Side-chain swaps in a nanobody against a PadR-family protein

The target is the Transcription regulator PadR N-terminal domain-containing protein: MYFPTSSALIEFLILAVLEQGDSYGYEISQTIKLIANIKESTLYPILKKLEGNSFLTTYSREFQGRMRKYYSLTNGGIEQLLTLKDEWALYTDTINGIIEGSIRHDKN

The starting binder is a nanobody, numbered sequentially along its chain: EVQLVESGGGLVQAGGSLRLSCVASGIILSKYTIAWYRQPPGNERDWVATIRGDKEYYADSVKGRFTVSRDNAKNTLYLQMNSLEPEDTATYYCWDNRRKIWGQGTLVTVSS

The predicted pose of the binder on its target:
């Protein structure tokens, strides 16, 4: 990707993936890799941070004879996601306005 | 002047229903995040439900019992509350996330 992806944007995207349903680390990483060259060693600390901020909760479920750790949004995680969607809308509108020349800093 | 005004609160028996309204004046309600919060007596405000665009979001404690909706023609946000429980007792506020505006609140009391 030409534009780098910040850890803050990765946090937002993780929450957005989980809005669609509970998921696990590998599955989350596949979606994030559509926009960012991220290693598992980078993703899991971010998941831990989100859990530590109480935006996620975890549980284990058996899959094919092995325990798999799933992530689920909390009420706080949903609130954070909605805040970030609004921030993202403002951010992208501002960027697009600058690119198209409809938004400029006042010269005086 | 910009205001959000909630109405429809009152006293209701457990198991009952109420519909809250939040009417905006001085602004057109944003098509961004519009939310209901509640503050139980002596506690902090808790998130209840949010509508953003065409999508509705609910706190776990109200899923299946509460429905949020918006009528853009009337510039009004609604909260339909069914199967009310005593723990739903609170002052209910609407919140416009873009403009950072709270309403004045409407009291809901659910008695057993």
């Amino acid at each position: 990707m030409y534009f780098p992806t910040s850890s803050a944007l990765i946090e937002f995207l993780i929450l957005a993936v989980l809005e669609q349903g509970d998921s696990y680390g590998y599955e989350i990483s596949q979606t994030i890799k559509l926009i960012a060259n991220i290693k598992e060693s980078t993703l899991y600390p971010i998941l831990k941070k989100l859990e530590g901020n109480s935006f996620l909760t975890t549980y284990s479920r058996e899959f094919q004879g092995r325990m798999r750790k799933y992530y689920s949004l909390t009420n706080g995680g949903i609130e954070q996601l909605l805040t970030l969607k609004d921030e993202w809308a403002l951010y992208t509108d501002t960027i697009n306005g600058i690119i198209e020349g409809s938004i400029r800093h006042d010269k005086n | 002047e910009v205001q959000l005004v909630e109405s429809g609160g009152g006293l209701v028996q457990a198991g009952g229903s109420l519909r809250l309204s939040c009417v905006a004046s001085g602004i057109i309600l944003s098509k961004y995040t519009i939310a209901w919060y509640r503050q139980p007596p002596g506690n902090e405000r808790d998130w209840v439900a949010t509508i953003r665009g065409d999508k509705e979001y609910y706190a776990d404690s109200v899923k299946g019992r509460f429905t949020v909706s918006r009528d853009n023609a009337k510039n009004t946000l609604y909260l339909q509350m069914n199967s009310l429980e005593p723990e739903d007792t609170a002052t209910y506020y609407c919140w416009d996330n873009r403009r950072k505006i709270w309403g004045q609140g409407t009291l809901v009391t659910v008695s057993s």

Every structure here is computed, and every effect on binding is a judgment drawn from the modelled interface, not a measurement.

Does Arg98Val, in the binder's CDR3, weaken or strengthen predicted binding? It weakens it greatly. In the starting design, our first reference, Arg98 only grazes the target's Asp86 and Leu90, yet with valine the binder has no reliable placement. Such light contacts do not explain the loss. Arginine's positive charge may suit this acidic region, or its long side chain may support the loop.

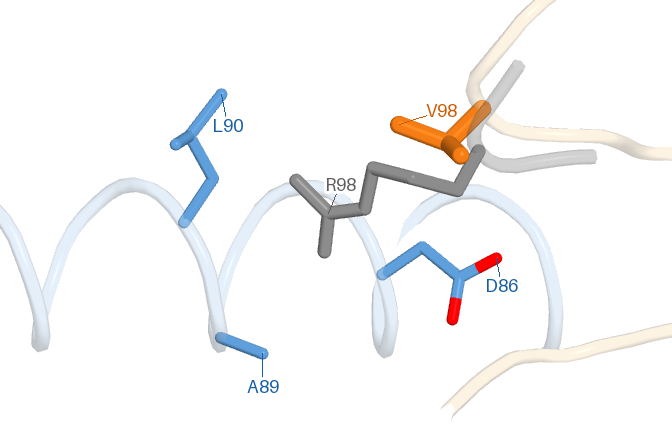
Arg98Val laid onto the reference pose near Asp86, Ala89 and Leu90, with the old side chain gray, the new one orange and target residues blue. Dashes in these pictures mark polar contacts in a single prediction; the text goes by what most predictions agree on, which may be fewer bonds.

How is modelled binding affected by Tyr58Arg in CDR2? Hardly at all, so the reference stays. Tyr58 brushes the target's Ile78, and arginine finds no lasting contact. A position this marginal can apparently trade an aromatic ring for a charge at little cost or benefit.

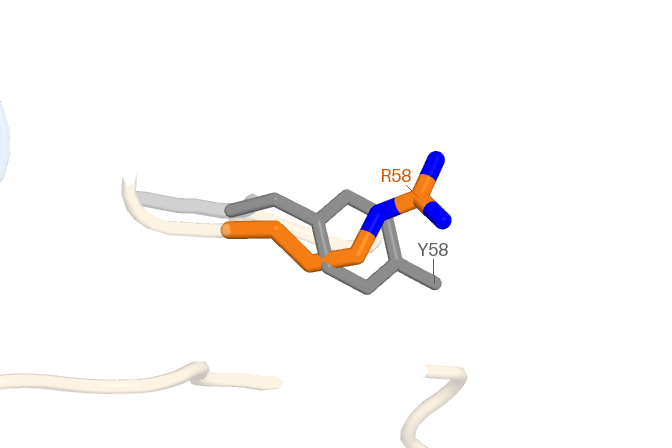
Tyr58Arg, with no target residue close enough to be drawn.

Is Arg98Ser good or bad news for predicted binding? Bad news, and the swap is dropped. Serine rests against the target's Asp86, the binder's Lys31 gains a salt bridge to Asp93, and its Tyr32 and Thr33 pack against Asp86 and Leu82, respectively. In the framework, however, Tyr37 loses its hydrogen bond to the target's Glu79, and Trp47 leaves Asn75 and Ile78. The gains at one end seem not to cover the losses at the other.

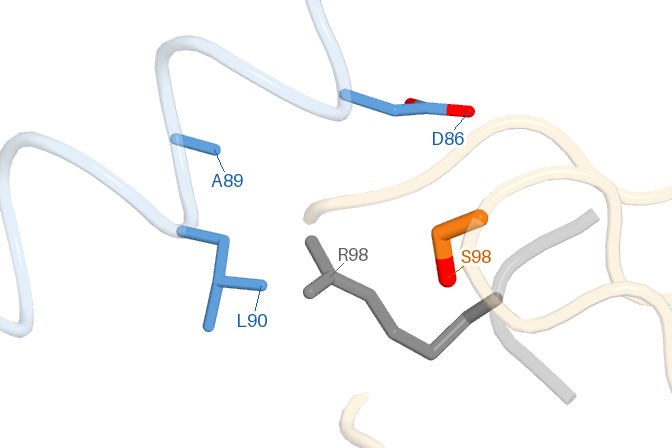
Arg98Ser beside the target's Asp86, Ala89 and Leu90.

How does Ala59His in CDR2 rate as a change to predicted binding? Beneficial, most likely, and it becomes the reference. Alanine scarcely reaches the target's Asn75, whereas histidine lies against it and forms a hydrogen bond. The binder's Asp60 now also packs on Asn75, and its Tyr37 on Glu79. A larger polar ring plausibly fills unused space while giving the asparagine's amide a partner.

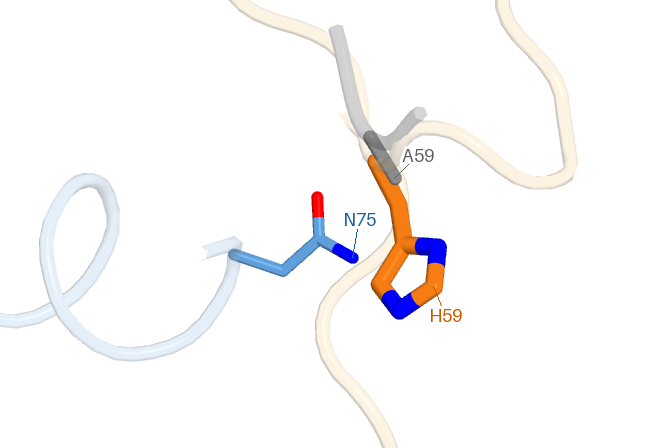
Ala59His beside the target's Asn75.

Does Arg52Met in CDR2 push the expected affinity up or down? Down. Arg52 forms a salt bridge with the target's Asp86, lies along Lys85 and hydrogen-bonds to that lysine's backbone, despite their like charges. Methionine packs against Leu82 and Lys85 but supplies neither polar link. The binder's Thr33 also loses its hydrogen bond to Asp86, though Asn97 gains one to Glu87. Hydrophobic contact seems a poor substitute here, and Arg52 stays.

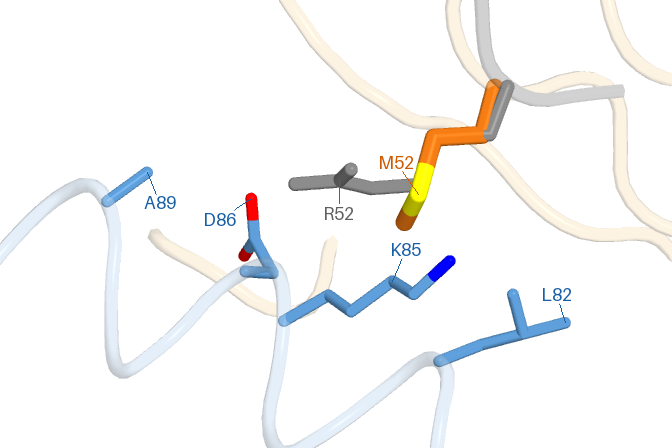
Arg52Met among the target's Leu82, Lys85, Asp86 and Ala89.

Does Arg52Lys strengthen or weaken modelled binding? It weakens it. Lysine preserves the salt bridge to the target's Asp86 and the packing on Lys85, but the hydrogen bond to the Lys85 backbone disappears. Positive charge alone therefore looks insufficient. Arginine's broad guanidinium group can serve an acid and a backbone carbonyl together, which lysine's compact amine apparently cannot do here.

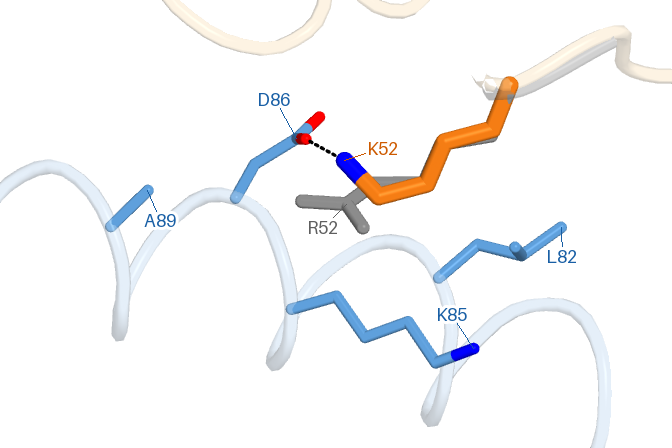
Arg52Lys with the target's Leu82, Lys85, Asp86 and Ala89.

What does Arg52Asn do to predicted binding? It lowers it, leaving the reference unchanged. Arginine's salt bridge and backbone hydrogen bond give way to faint contact with the target's Leu82 and Lys85. Asparagine can donate hydrogen bonds, but it is uncharged and probably too short to reach the same partners.

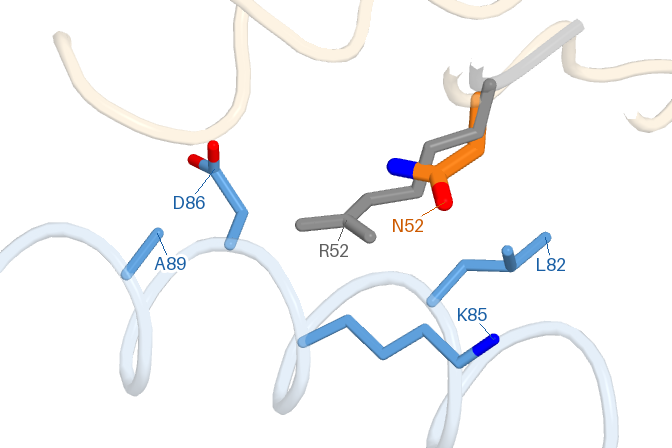
Arg52Asn near the target's Leu82, Lys85, Asp86 and Ala89.

Is Tyr57Trp in CDR2 welcome or unwelcome news for modelled binding? Very unwelcome, and it is discarded. Tyr57 packs against the target's Glu19, Ile78 and Leu82 and hydrogen-bonds to Glu19 and Lys85. With tryptophan, no trustworthy complex emerges, so there are no new contacts to read. The indole is bulkier and lacks a hydroxyl, and either difference could spoil the fit.

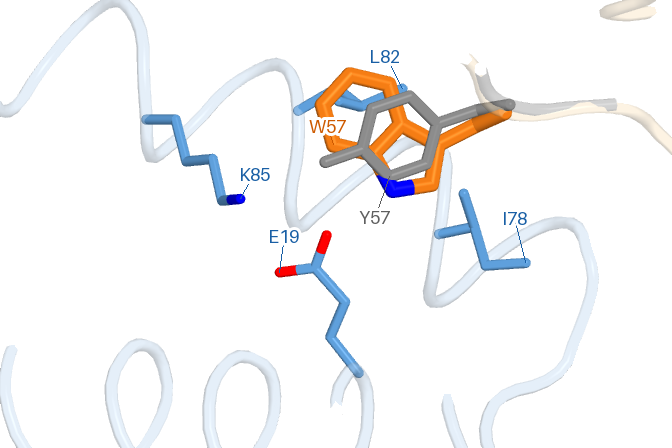
Tyr57Trp laid onto the reference pose near the target's Glu19, Ile78, Leu82 and Lys85.

How should Thr33Ser in CDR1 be rated for predicted binding? Probably helpful, and it joins His59 in the reference. Serine keeps threonine's hydrogen bond to the target's Asp86, and the binder's backbone at this position now bonds to Asp86 too. Next door, Tyr32 settles against the same aspartate, and Lys31 forms a salt bridge with the target's Asp93. Removing a methyl group while keeping the hydroxyl may let the loop sit closer.

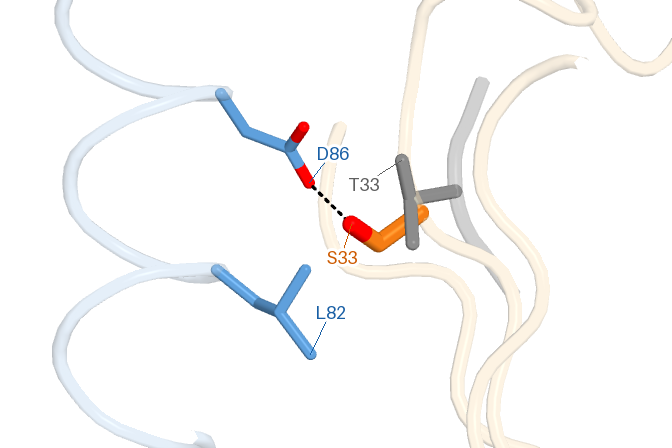
Thr33Ser beside the target's Leu82 and Asp86.

Which way does Ser33Asp move the expected affinity? Sharply down, so Ser33 remains. Serine's hydrogen bonds to the target's Asp86 are replaced by one negative charge pressed against another. The binder shifts, its Lys31 loses the salt bridge to Asp93, its Tyr32 comes off Ala89, and its Trp47 comes off Asn75. Repulsion is the likely cause, and the disturbance reaches both ends of the interface.

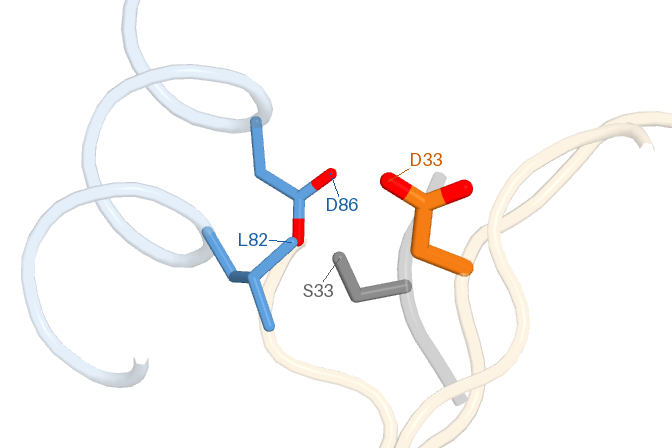
Ser33Asp beside the target's Leu82 and Asp86.

Is predicted binding weaker or stronger with Arg98Asp? Far weaker, and the swap is set aside. In the current reference Arg98 makes only glancing contact with the target's Leu90, but the aspartate variant cannot be placed with confidence. An acid may be poorly tolerated near the target's Asp86. Since neutral valine and serine also lose ground, the shared problem is more likely the removal of arginine, whose role the direct contacts leave unclear.

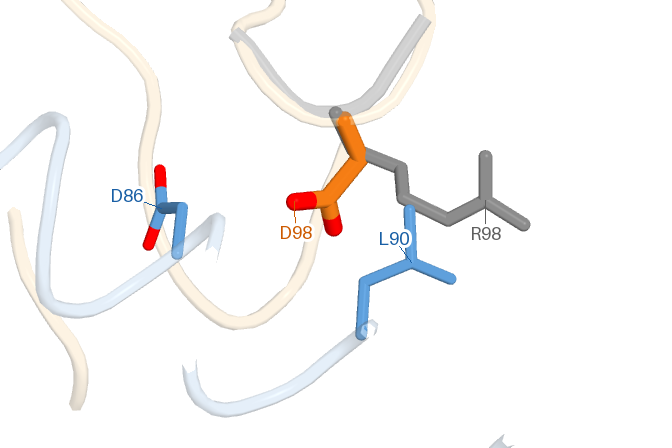
Arg98Asp laid onto the reference pose near the target's Asp86 and Leu90.

How does modelled binding respond to Arg52Pro? Very badly, and Arg52 is retained. Where arginine ties together the target's Lys85 and Asp86, proline leaves no convincing bound arrangement. It has no charge or hydrogen-bond donor to offer, and its ring restricts the backbone, which may distort CDR2 as well.

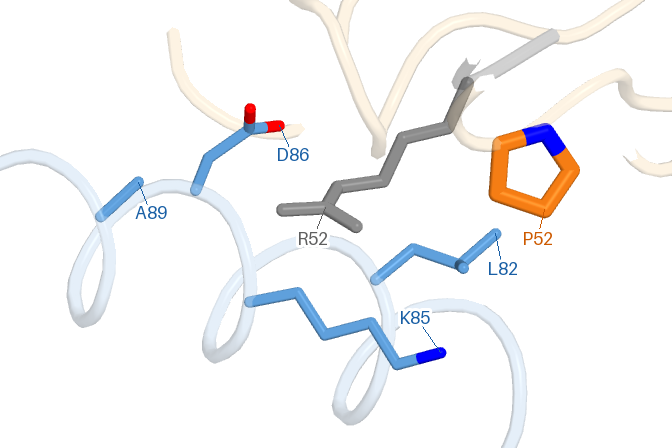
Arg52Pro with the target's Leu82, Lys85, Asp86 and Ala89.

Does Arg52Gln bring good or bad news for predicted binding? Bad, so the reference holds. Glutamine still lies along the target's Lys85 and hydrogen-bonds to Asp86, and the binder's Tyr32 gains a hydrogen bond to Asp93. The salt bridge and the bond to the Lys85 backbone are gone, however. None of the replacements tried here shows that backbone bond, which suggests that arginine's value lies in combining it with charge and reach.

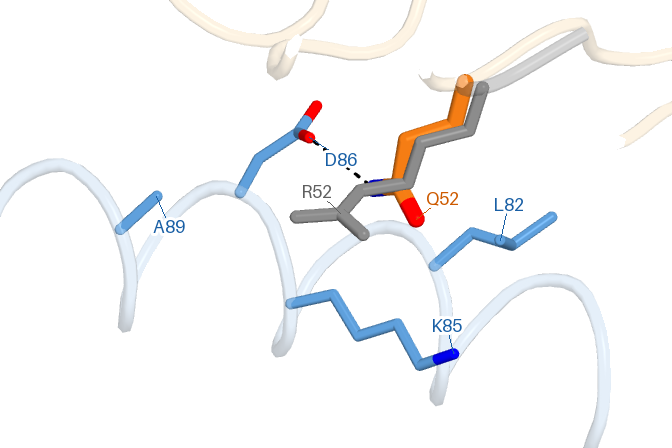
Arg52Gln among the target's Leu82, Lys85, Asp86 and Ala89.

What rating does Asn97Gly in CDR3 earn for modelled binding? Favorable, most likely, and it is carried into the reference. Asparagine's hydrogen bond to the target's Asp86 is lost, and glycine hardly meets that residue. Meanwhile the binder's Tyr32 gains hydrogen bonds to Asp93 and to the backbone of Leu90. Glycine may provide room or flexibility for CDR1 to settle, so giving up a direct contact can pay when another residue gains a better position.

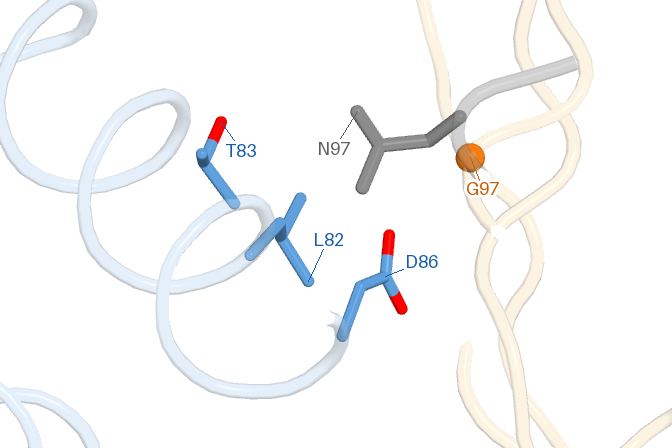
Asn97Gly near the target's Leu82, Thr83 and Asp86.

Does Tyr57Asn raise or lower the expected affinity? It lowers it steeply and is not kept. Tyrosine's network with the target's Glu19, Ile78, Leu82 and Lys85 gives way to an uncertain placement of the whole binder. Asparagine is polar, but it probably lacks both the surface to cover Ile78 and Leu82 and the length to bond where the hydroxyl does.

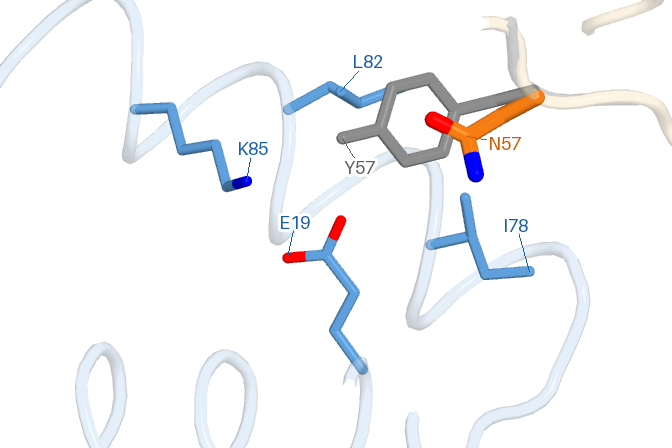
Tyr57Asn laid onto the reference pose near the target's Glu19, Ile78, Leu82 and Lys85.

Does Tyr57Phe weaken or strengthen predicted binding? It weakens it severely, again leaving no dependable pose, and Tyr57 stays. Phenylalanine keeps the ring and removes only the hydroxyl, so it isolates that group. Tyrosine's hydrogen bonds to the target's Glu19 and Lys85 thus appear essential. Together with tryptophan and asparagine, this suggests that the site needs a hydroxyl held at just the distance tyrosine provides.

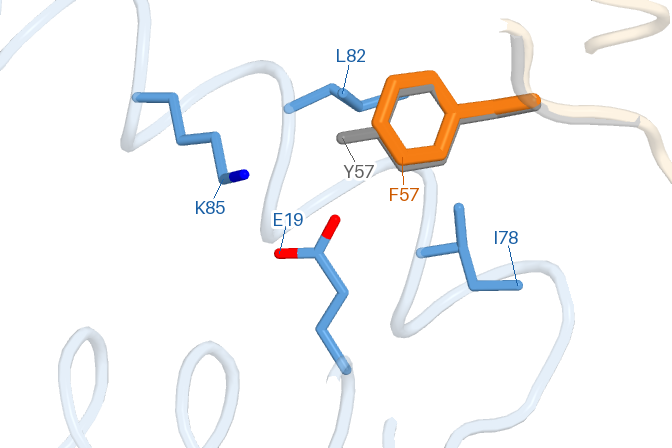
Tyr57Phe laid onto the reference pose beside the target's Glu19, Ile78, Leu82 and Lys85.

The best design overall carries Thr33Ser/Ala59His/Asn97Gly. It has a confidently modelled interface and is predicted to bind far better than the start: EVQLVESGGGLVQAGGSLRLSCVASGIILSKYSIAWYRQPPGNERDWVATIRGDKEYYHDSVKGRFTVSRDNAKNTLYLQMNSLEPEDTATYYCWDGRRKIWGQGTLVTVSS

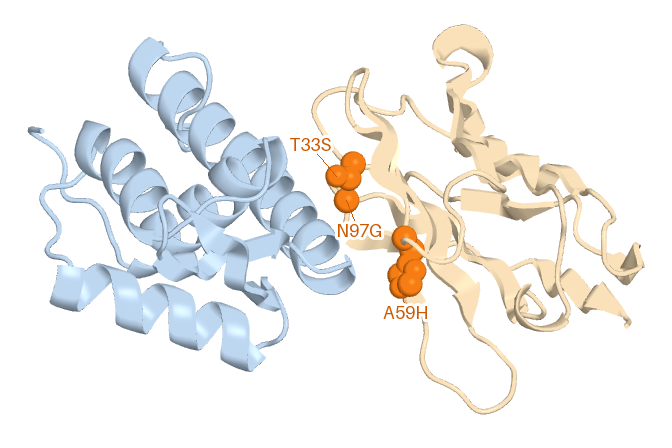
The whole final complex, with the target pale blue, the binder pale orange and the side chains that differ from the start as orange spheres.

On this helical, largely acidic face of the target, the predictions favor a binder anchored by Tyr57 and Arg52. The tyrosine covers the target's Ile78 and Leu82 while bonding to Glu19 and Lys85, and the arginine links Asp86 to the Lys85 backbone. Even close chemical relatives fall short at both positions. The predictions also favor a small hydroxyl side chain at binder position 33 facing Asp86, a polar ring such as histidine at 59 facing Asn75, and glycine over asparagine at 97.

Other binder residues complete the modelled interface, though no swap tests them directly. Lys31 and Lys100 pair with the target's Asp93 and Glu87, respectively, and Tyr32 lies over Asp86, Ala89 and Leu90 while bonding to Asp93. Tyr37, Trp47, Thr50 and Asp60 hold the stretch from Asn75 to Leu82. Binder position 58 appears tolerant, judging from one swap.

The predictions argue against placing an acid near the target's Asp86, disturbing the binder's Tyr57 or Arg52, or replacing its Arg98, which seems to matter far more than its light contacts suggest.